Q: A methionine sits on a loop beside a helix lined with leucine, histidine and glutamate. Whose surface is this?

A: It belongs to YtrA, an HTH-type transcriptional repressor from Streptomyces, here the target of a nanobody. Every structure and outcome discussed is computed, with predicted complexes scored at their interface.

Q: These are the sequences, numbered sequentially along each chain rather than by an antibody scheme.

Target: MVVFRIERRSGMPAYLQIVHQVEQALRMGALAEGDKLPTAAQVAATTKVNPNTTLKAYRELERLELVEVRQGSGTFITRSLATPQTAPESPLRGRLGEWMREAREQGMTADDVTTLFDTVLGEAYPGIAPRPAHVPAN

Starting nanobody: EVQLQASGGGLVQAGGSLRLSCAASRSIIRSGISGWYRQAPGKQRELVASITSSGLTYYPDSVKGRFAISRDNAENTVYLQMNSLKPEDTAVYYCNTGSNLGRPFWGQGTQVTVSS

Predicted starting complex, target first:
């Protein structure tokens, strides 16, 4: 189930943020064809976004042919945007999952994993800005 | 190496046009939402254009109809066409692409100066 997060200080309209987060979830394989989106009421409960804003986002997604409304049942994903590298079946994703499991077995906390990932990410992709407030100061 | 580079700024007379570009060395820009921001001295950075990965665009009223954002996925480049420029458009312009992991990539700023 996707949970939307709305950044109010960005100047970006909330409906556009919702569209973007659905697009990203589709690309990362977190939403797949046939999955149901949260109702506008459910989104309002978690984000305080006006339900009409959520409905506007869903109309844009339908115009993009990414979702469809099924009367009385909700709004459903009709197309995947996942790539071979990001799909749930991807070998890269599988190895990352095995690594995460091993790290937890070795006693690493979620914060330890996040810090290590950011460190290795910066080594592999020089020039990426570090995450604010979660990168250890050394 | 991933680098975001904003370019195309300069000095232009009011009523003129400039085209800014923001290029990355890798194709990660095309999978995220991209935006152009500007910051004038003493003011907060403000969004002036955005485009989603599926091509949905947004502009605030201050620039709507004068600015146009576009993306060339083959070139890993986002463009901002600025027309009918006004002195109040004078600012440092930044590009940004938000993508996976909630980590936006900020572009370098490019100065735009509009003389009256």
């Amino acid at each position: 189930m996707v949970v939307f997060r709305i950044e109010r200080r960005s100047g970006m309209p909330a409906y556009l943020q919702i569209v973007h987060q659905v697009e990203q979830a589709l690309r990362m394989g977190a939403l797949a064809e046939g999955d149901k989106l949260p109702t506008a009421a459910q989104v309002a409960a978690t984000t305080k976004v006006n339900p009409n804003t959520t409905l506007k986002a869903y109309r844009e997604l339908e115009r993009l042919e990414l979702v469809e409304v099924r009367q009385g049942s909700g709004t459903f994903i009709t197309r995947s945007l996942a790539t071979p590298q990001t799909a749930p079946e991807s070998p890269l994703r599988g190895r990352l999952g095995e690594w995460m499991r091993e790290a937890r077995e070795q006693g690493m906390t979620a914060d330890d994993v996040t810090t290590l990932f950011d460190t290795v990410l910066g080594e592999a992709y020089p020039g990426i800005a570090p995450r604010p407030a979660h990168v250890p100061a050394n | 190496e991933v680098q975001l580079q904003a370019s195309g700024g300069g000095l232009v007379q009011a009523g003129g046009s400039l085209r800014l570009s923001c290029a990355a060395s890798r194709s990660i820009i095309r999978s995220g939402i991209s935006g152009w921001y500007r910051q004038a001295p003493g003011k907060q950075r403000e969004l002036v254009a955005s485009i989603t990965s599926s091509g949905l665009t947004y502009y605030p009223d201050s620039v709507k109809g004068r600015f146009a954002i576009s993306r060339d996925n083959a070139e890993n480049t986002v463009y901002l066409q600025m027309n009918s420029l006004k002195p109040e458009d004078t600012a440092v312009y930044y590009c940004n692409t938000g993508s996976n992991l909630g980590r936006p990539f900020w572009g370098q700023g490019t100065q735009v100066t509009v003389s009256s």

Each round mutates the template, the best design so far. What does serine 31 to glycine do in the binder's CDR1?

A: It is superior by the score and becomes the template. Ser31 only grazes the target's Gln24 and Arg27, whereas Gly31 hydrogen-bonds to Arg27 through its backbone, perhaps helped by glycine's flexibility. The binder's Ser53 loses its bond to Arg27, but CDR3 gains contacts with the target's Tyr125, Ile128 and Ala129.

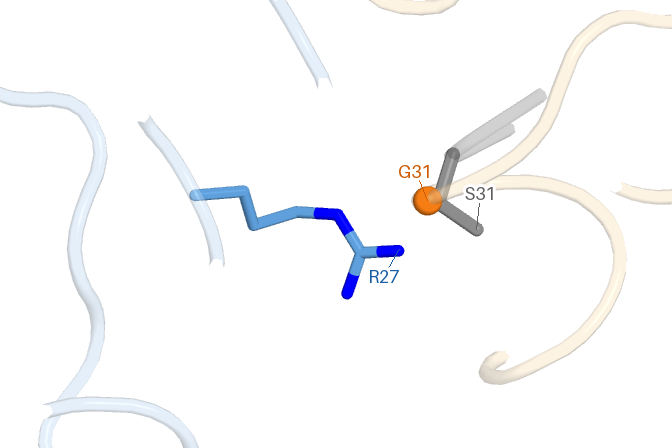
Serine 31 to glycine near Arg27, with the old side chain gray, the new one orange and target residues blue. Dashes in these pictures mark polar contacts in a single prediction; the description keeps to bonds found in a majority of the models.

Q: What about serine 54 to arginine, in CDR2?

A: This is predicted to weaken binding greatly, so the template stands. Ser54 hydrogen-bonds to the target's Glu23 and rests against Leu64. With arginine, no reliable pose emerges; the long side chain may not suit a spot where serine fits closely.

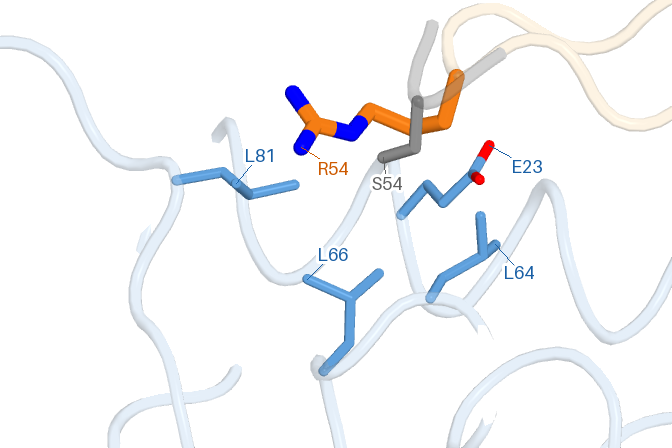
Serine 54 to arginine, with the target's Glu23, Leu64, Leu66 and Leu81.

Q: And serine 99 to isoleucine, in CDR3?

A: The score is about level, and serine stays. Both residues just skim the target's His20 and Gln24, so the added hydrophobic bulk apparently finds little to cover.

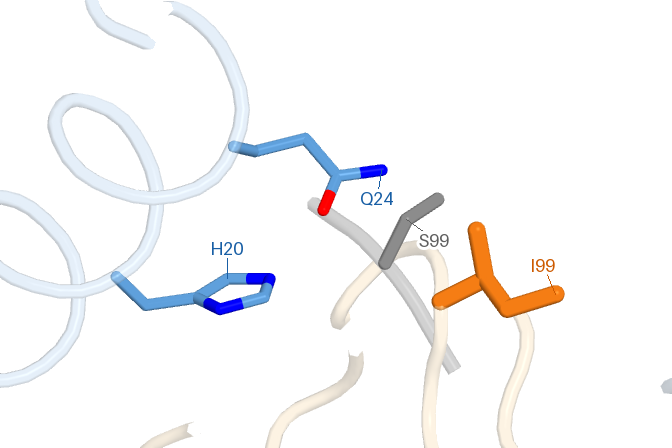
Serine 99 to isoleucine, with the target's His20 and Gln24.

Q: Next door, glycine 98 to asparagine?

A: Predicted binding hardly changes, and the template keeps glycine. Like Gly98, Asn98 makes only glancing contact with the target's His20.

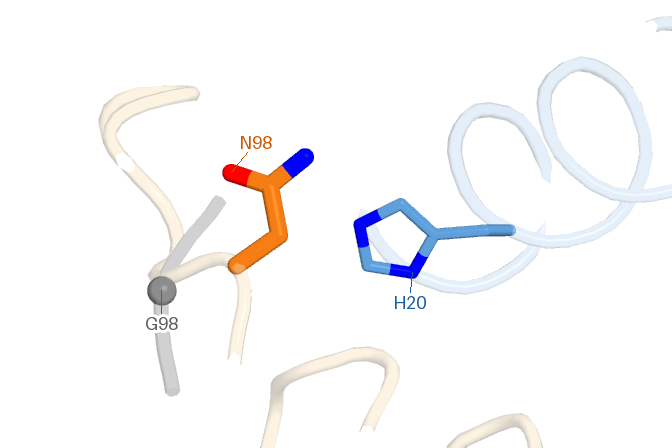
Glycine 98 to asparagine, with the target's His20.

Q: Back in CDR1, how does glycine 32 to serine fare?

A: It is predicted to strengthen binding and joins the template. Gly32 brushes the target's His20, and Ser32 has no consistent target contact. The benefit may be indirect: in CDR3, Asn100 now meets the target's Met12, and Leu101 meets Arg5 and Glu7.

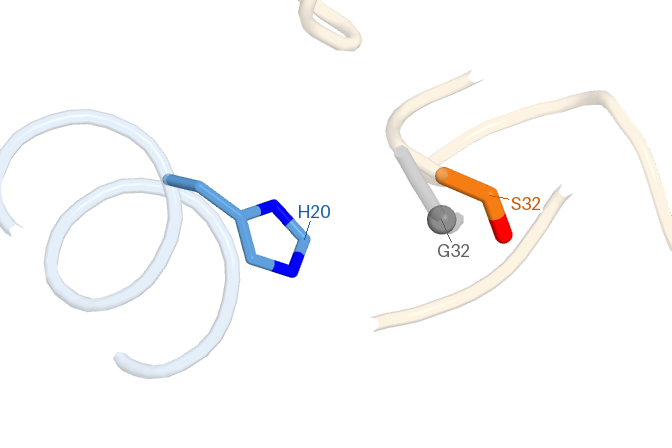
Glycine 32 to serine, with the target's His20.

Q: What does serine 54 to arginine do on this template?

A: The design is inferior by the score and is dropped. Arg54 lies against the target's Glu23, Leu64 and Leu81, but loses serine's hydrogen bonds to Glu23 and brings positive charge near Arg79. Both changes probably cost it, and some CDR3 contacts disappear too.

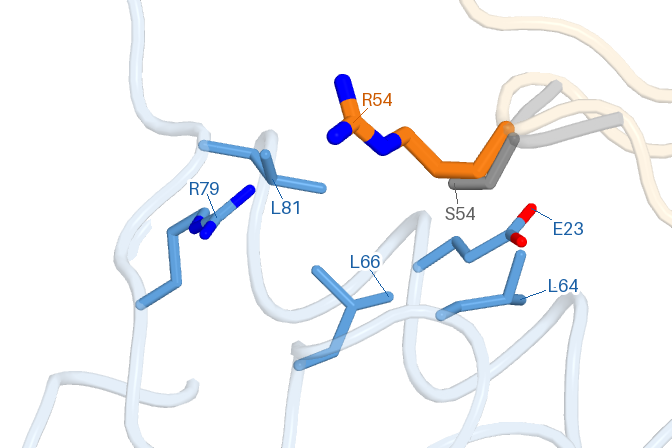
Serine 54 to arginine, with the target's Glu23, Leu64, Arg79 and Leu81.

Q: How about isoleucine 33 to threonine, in CDR1?

A: Binding is predicted to weaken, so isoleucine remains. Ile33 sits against the target's Met12 and His20. The smaller, polar Thr33 hydrogen-bonds to His20 but leaves Met12, suggesting that the bond cannot replace the hydrophobic contact.

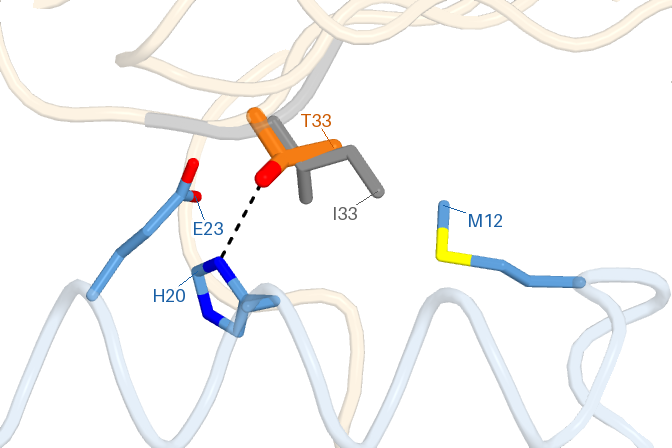
Isoleucine 33 to threonine, with the target's Met12, His20 and Glu23.

Q: And isoleucine 33 to leucine?

A: Leucine is also inferior by the score and is not kept. It still touches the target's Met12 and His20, and new contacts form elsewhere, but the binder's Thr52 loses the target's Leu16, and Ser54 loses its backbone bond to Glu23. Isoleucine's exact shape may help seat CDR2.

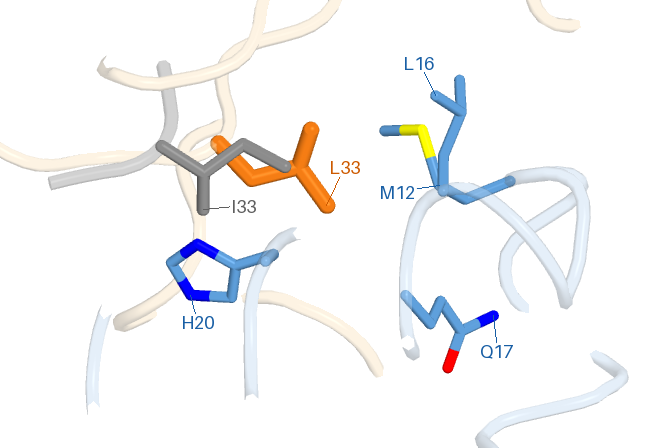
Isoleucine 33 to leucine, with the target's Met12, Leu16, Gln17 and His20.

Q: In CDR3, what comes of leucine 101 to methionine?

A: The two are roughly tied by the score, and leucine stays. Met101 keeps leucine's contacts with the target's Arg5 and Glu7 and adds Ile6. Either sizeable nonpolar side chain seems to serve.

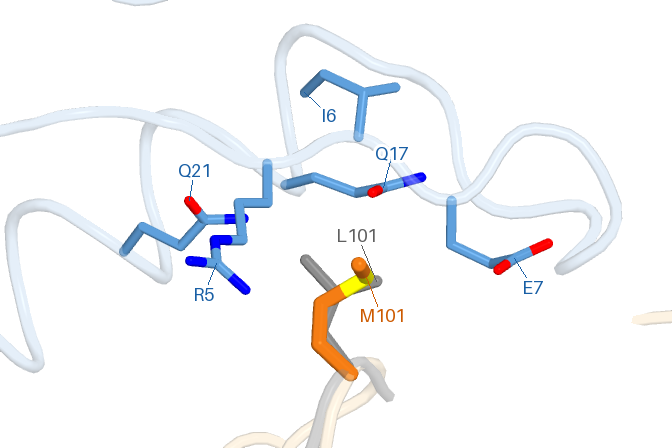
Leucine 101 to methionine, with the target's Arg5, Ile6 and Glu7.

Q: What about glycine 102 to aspartate, in the same loop?

A: This mutation is superior by the score and enters the template. Gly102 scarcely reaches the target's Pro132; Asp102 rests on it and forms a salt bridge with Arg131. That negative charge plausibly offsets repulsion between Arg131 and the binder's Arg103. Elsewhere some contacts fade, while the binder's Tyr37, Ser50 and Ser99 engage the target's Ser10, Met12 and His20, respectively.

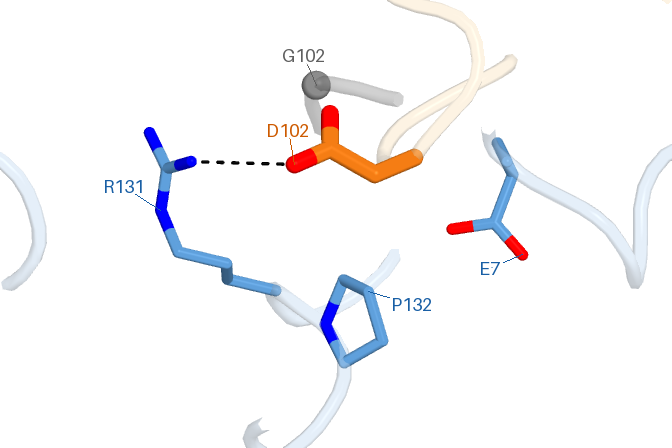
Glycine 102 to aspartate, with the target's Glu7, Arg131 and Pro132.

Q: And leucine 101 to aspartate?

A: It is predicted to weaken binding sharply and is discarded. In the current template, Leu101 lies against the target's Glu7, Met12 and Gln17, while Asp101 holds no lasting contact. A short, charged side chain probably covers this patch poorly and may be repelled by Glu7.

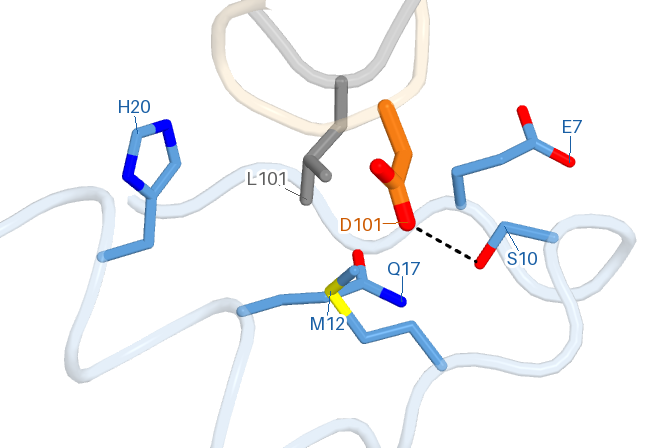
Leucine 101 to aspartate, with the target's Glu7, Met12 and Gln17.

Q: What happens with arginine 103 to glycine, also in CDR3?

A: The result is far inferior by the score, so arginine is retained. Arg103 forms a salt bridge with the target's Asp118 and lies along Ile128, Ala129 and Arg131. Glycine keeps none of this, which evidently outweighs any relief from repulsion by Arg131.

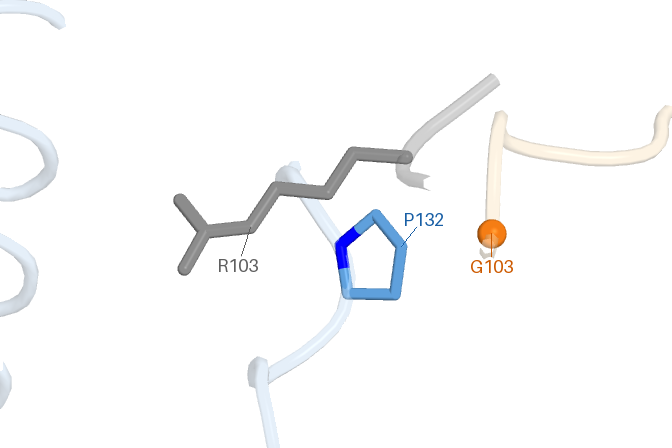
Arginine 103 to glycine, with the old binder laid onto the new pose and the target's Pro132 drawn.

Q: Further along CDR3, phenylalanine 105 to tyrosine?

A: Predicted binding is essentially unchanged, and phenylalanine stays. Phe105 leans on the target's Ile128, whereas Tyr105 has no regular partner, so that contact appears to contribute little.

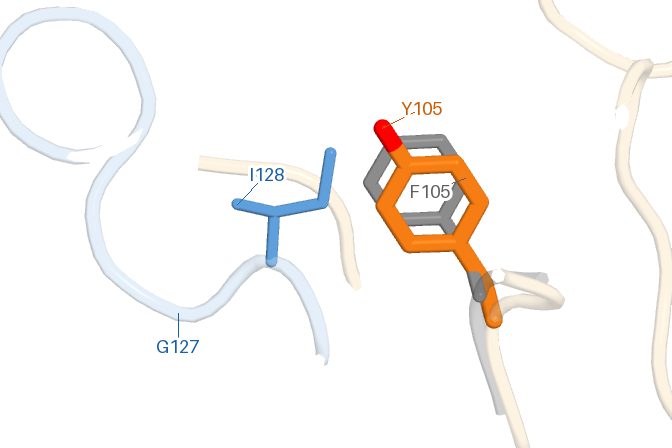
Phenylalanine 105 to tyrosine, with the target's Gly127 and Ile128.

Q: In CDR2, how does threonine 52 to tyrosine do?

A: Binding is predicted to weaken substantially, and the template is unchanged. Thr52 touches the target's Leu16 and hydrogen-bonds to Glu23. Tyr52 reaches Met12, Leu16 and His20, but the Glu23 bond goes and the nanobody shifts, taking its Ile33 off Leu16 and its Ser54 off Leu64. The ring is probably too bulky here.

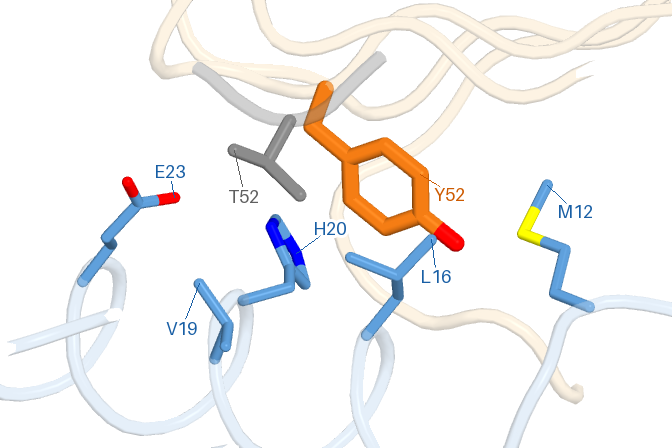
Threonine 52 to tyrosine, with the target's Met12, Leu16, His20 and Glu23.

Q: What of serine 99 to asparagine, in CDR3?

A: It comes out about even by the score and is not adopted. Asn99 preserves the backbone hydrogen bond to the target's His20 and adds contact with Gln24, while the binder's Arg103 loses the target's Ile128. As with isoleucine earlier, the side chain seems to matter little.

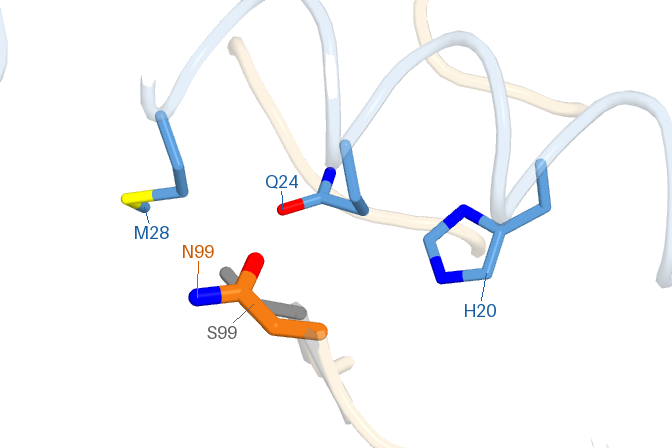
Serine 99 to asparagine, with the target's His20, Gln24 and Met28.

Q: And glycine 98 to glutamate, beside it?

A: Glutamate is inferior by the score, so glycine remains. Both hardly touch the target's His20, so local contacts do not explain the result. The binder's Ser50 loses the target's Met12, and Leu101 loses Glu7. Since asparagine is tolerated, the charge or extra length may disturb the loop.

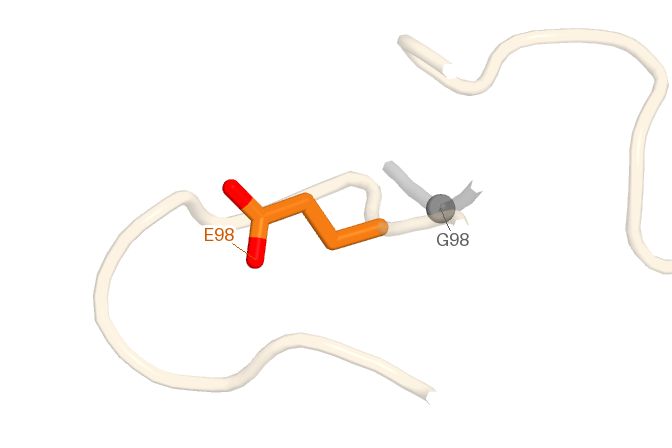
Glycine 98 to glutamate, with no target residue close enough to be drawn.

Q: Which design comes out best overall?

A: The one combining serine 31 to glycine, glycine 32 to serine and glycine 102 to aspartate. It is far superior to the start by the score, though its predicted interface carries only moderate confidence.

Final nanobody: EVQLQASGGGLVQAGGSLRLSCAASRSIIRGSISGWYRQAPGKQRELVASITSSGLTYYPDSVKGRFAISRDNAENTVYLQMNSLKPEDTAVYYCNTGSNLDRPFWGQGTQVTVSS

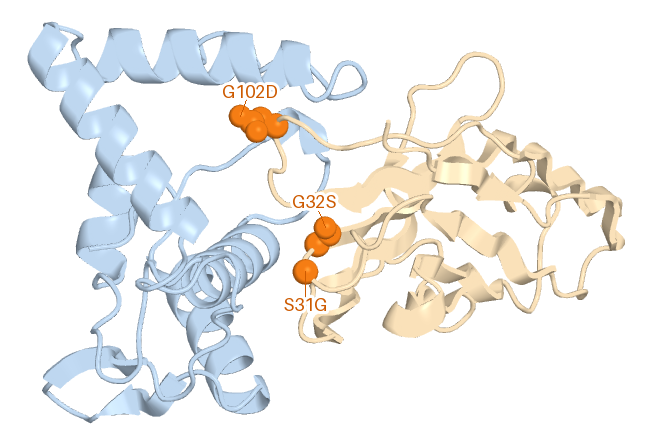
The final complex, with the target pale blue, the binder pale orange and side chains that differ from the start as orange spheres.

Q: What does this target want from a binder?

A: The predictions favor nonpolar cover around the target's Met12 and Leu16. The binder supplies it with isoleucine at 33 and leucine or methionine at 101, alongside Leu47, Leu56 and Tyr58, which go untested. For the target's Glu23, they favor small hydroxyl side chains in CDR2, notably Thr52 and Ser54. In CDR3, they favor paired charges: Asp102 for the target's Arg131, and Arg103 for its Asp118. Gly31 and Ser32 also help, probably through loop shape, while binder positions 99 and 105 tolerate the substitutions tried.

They disfavor bulky residues at binder positions 52 and 54, threonine or even leucine at 33, negative charge at 98 or 101, and removal of the arginine side chain at 103.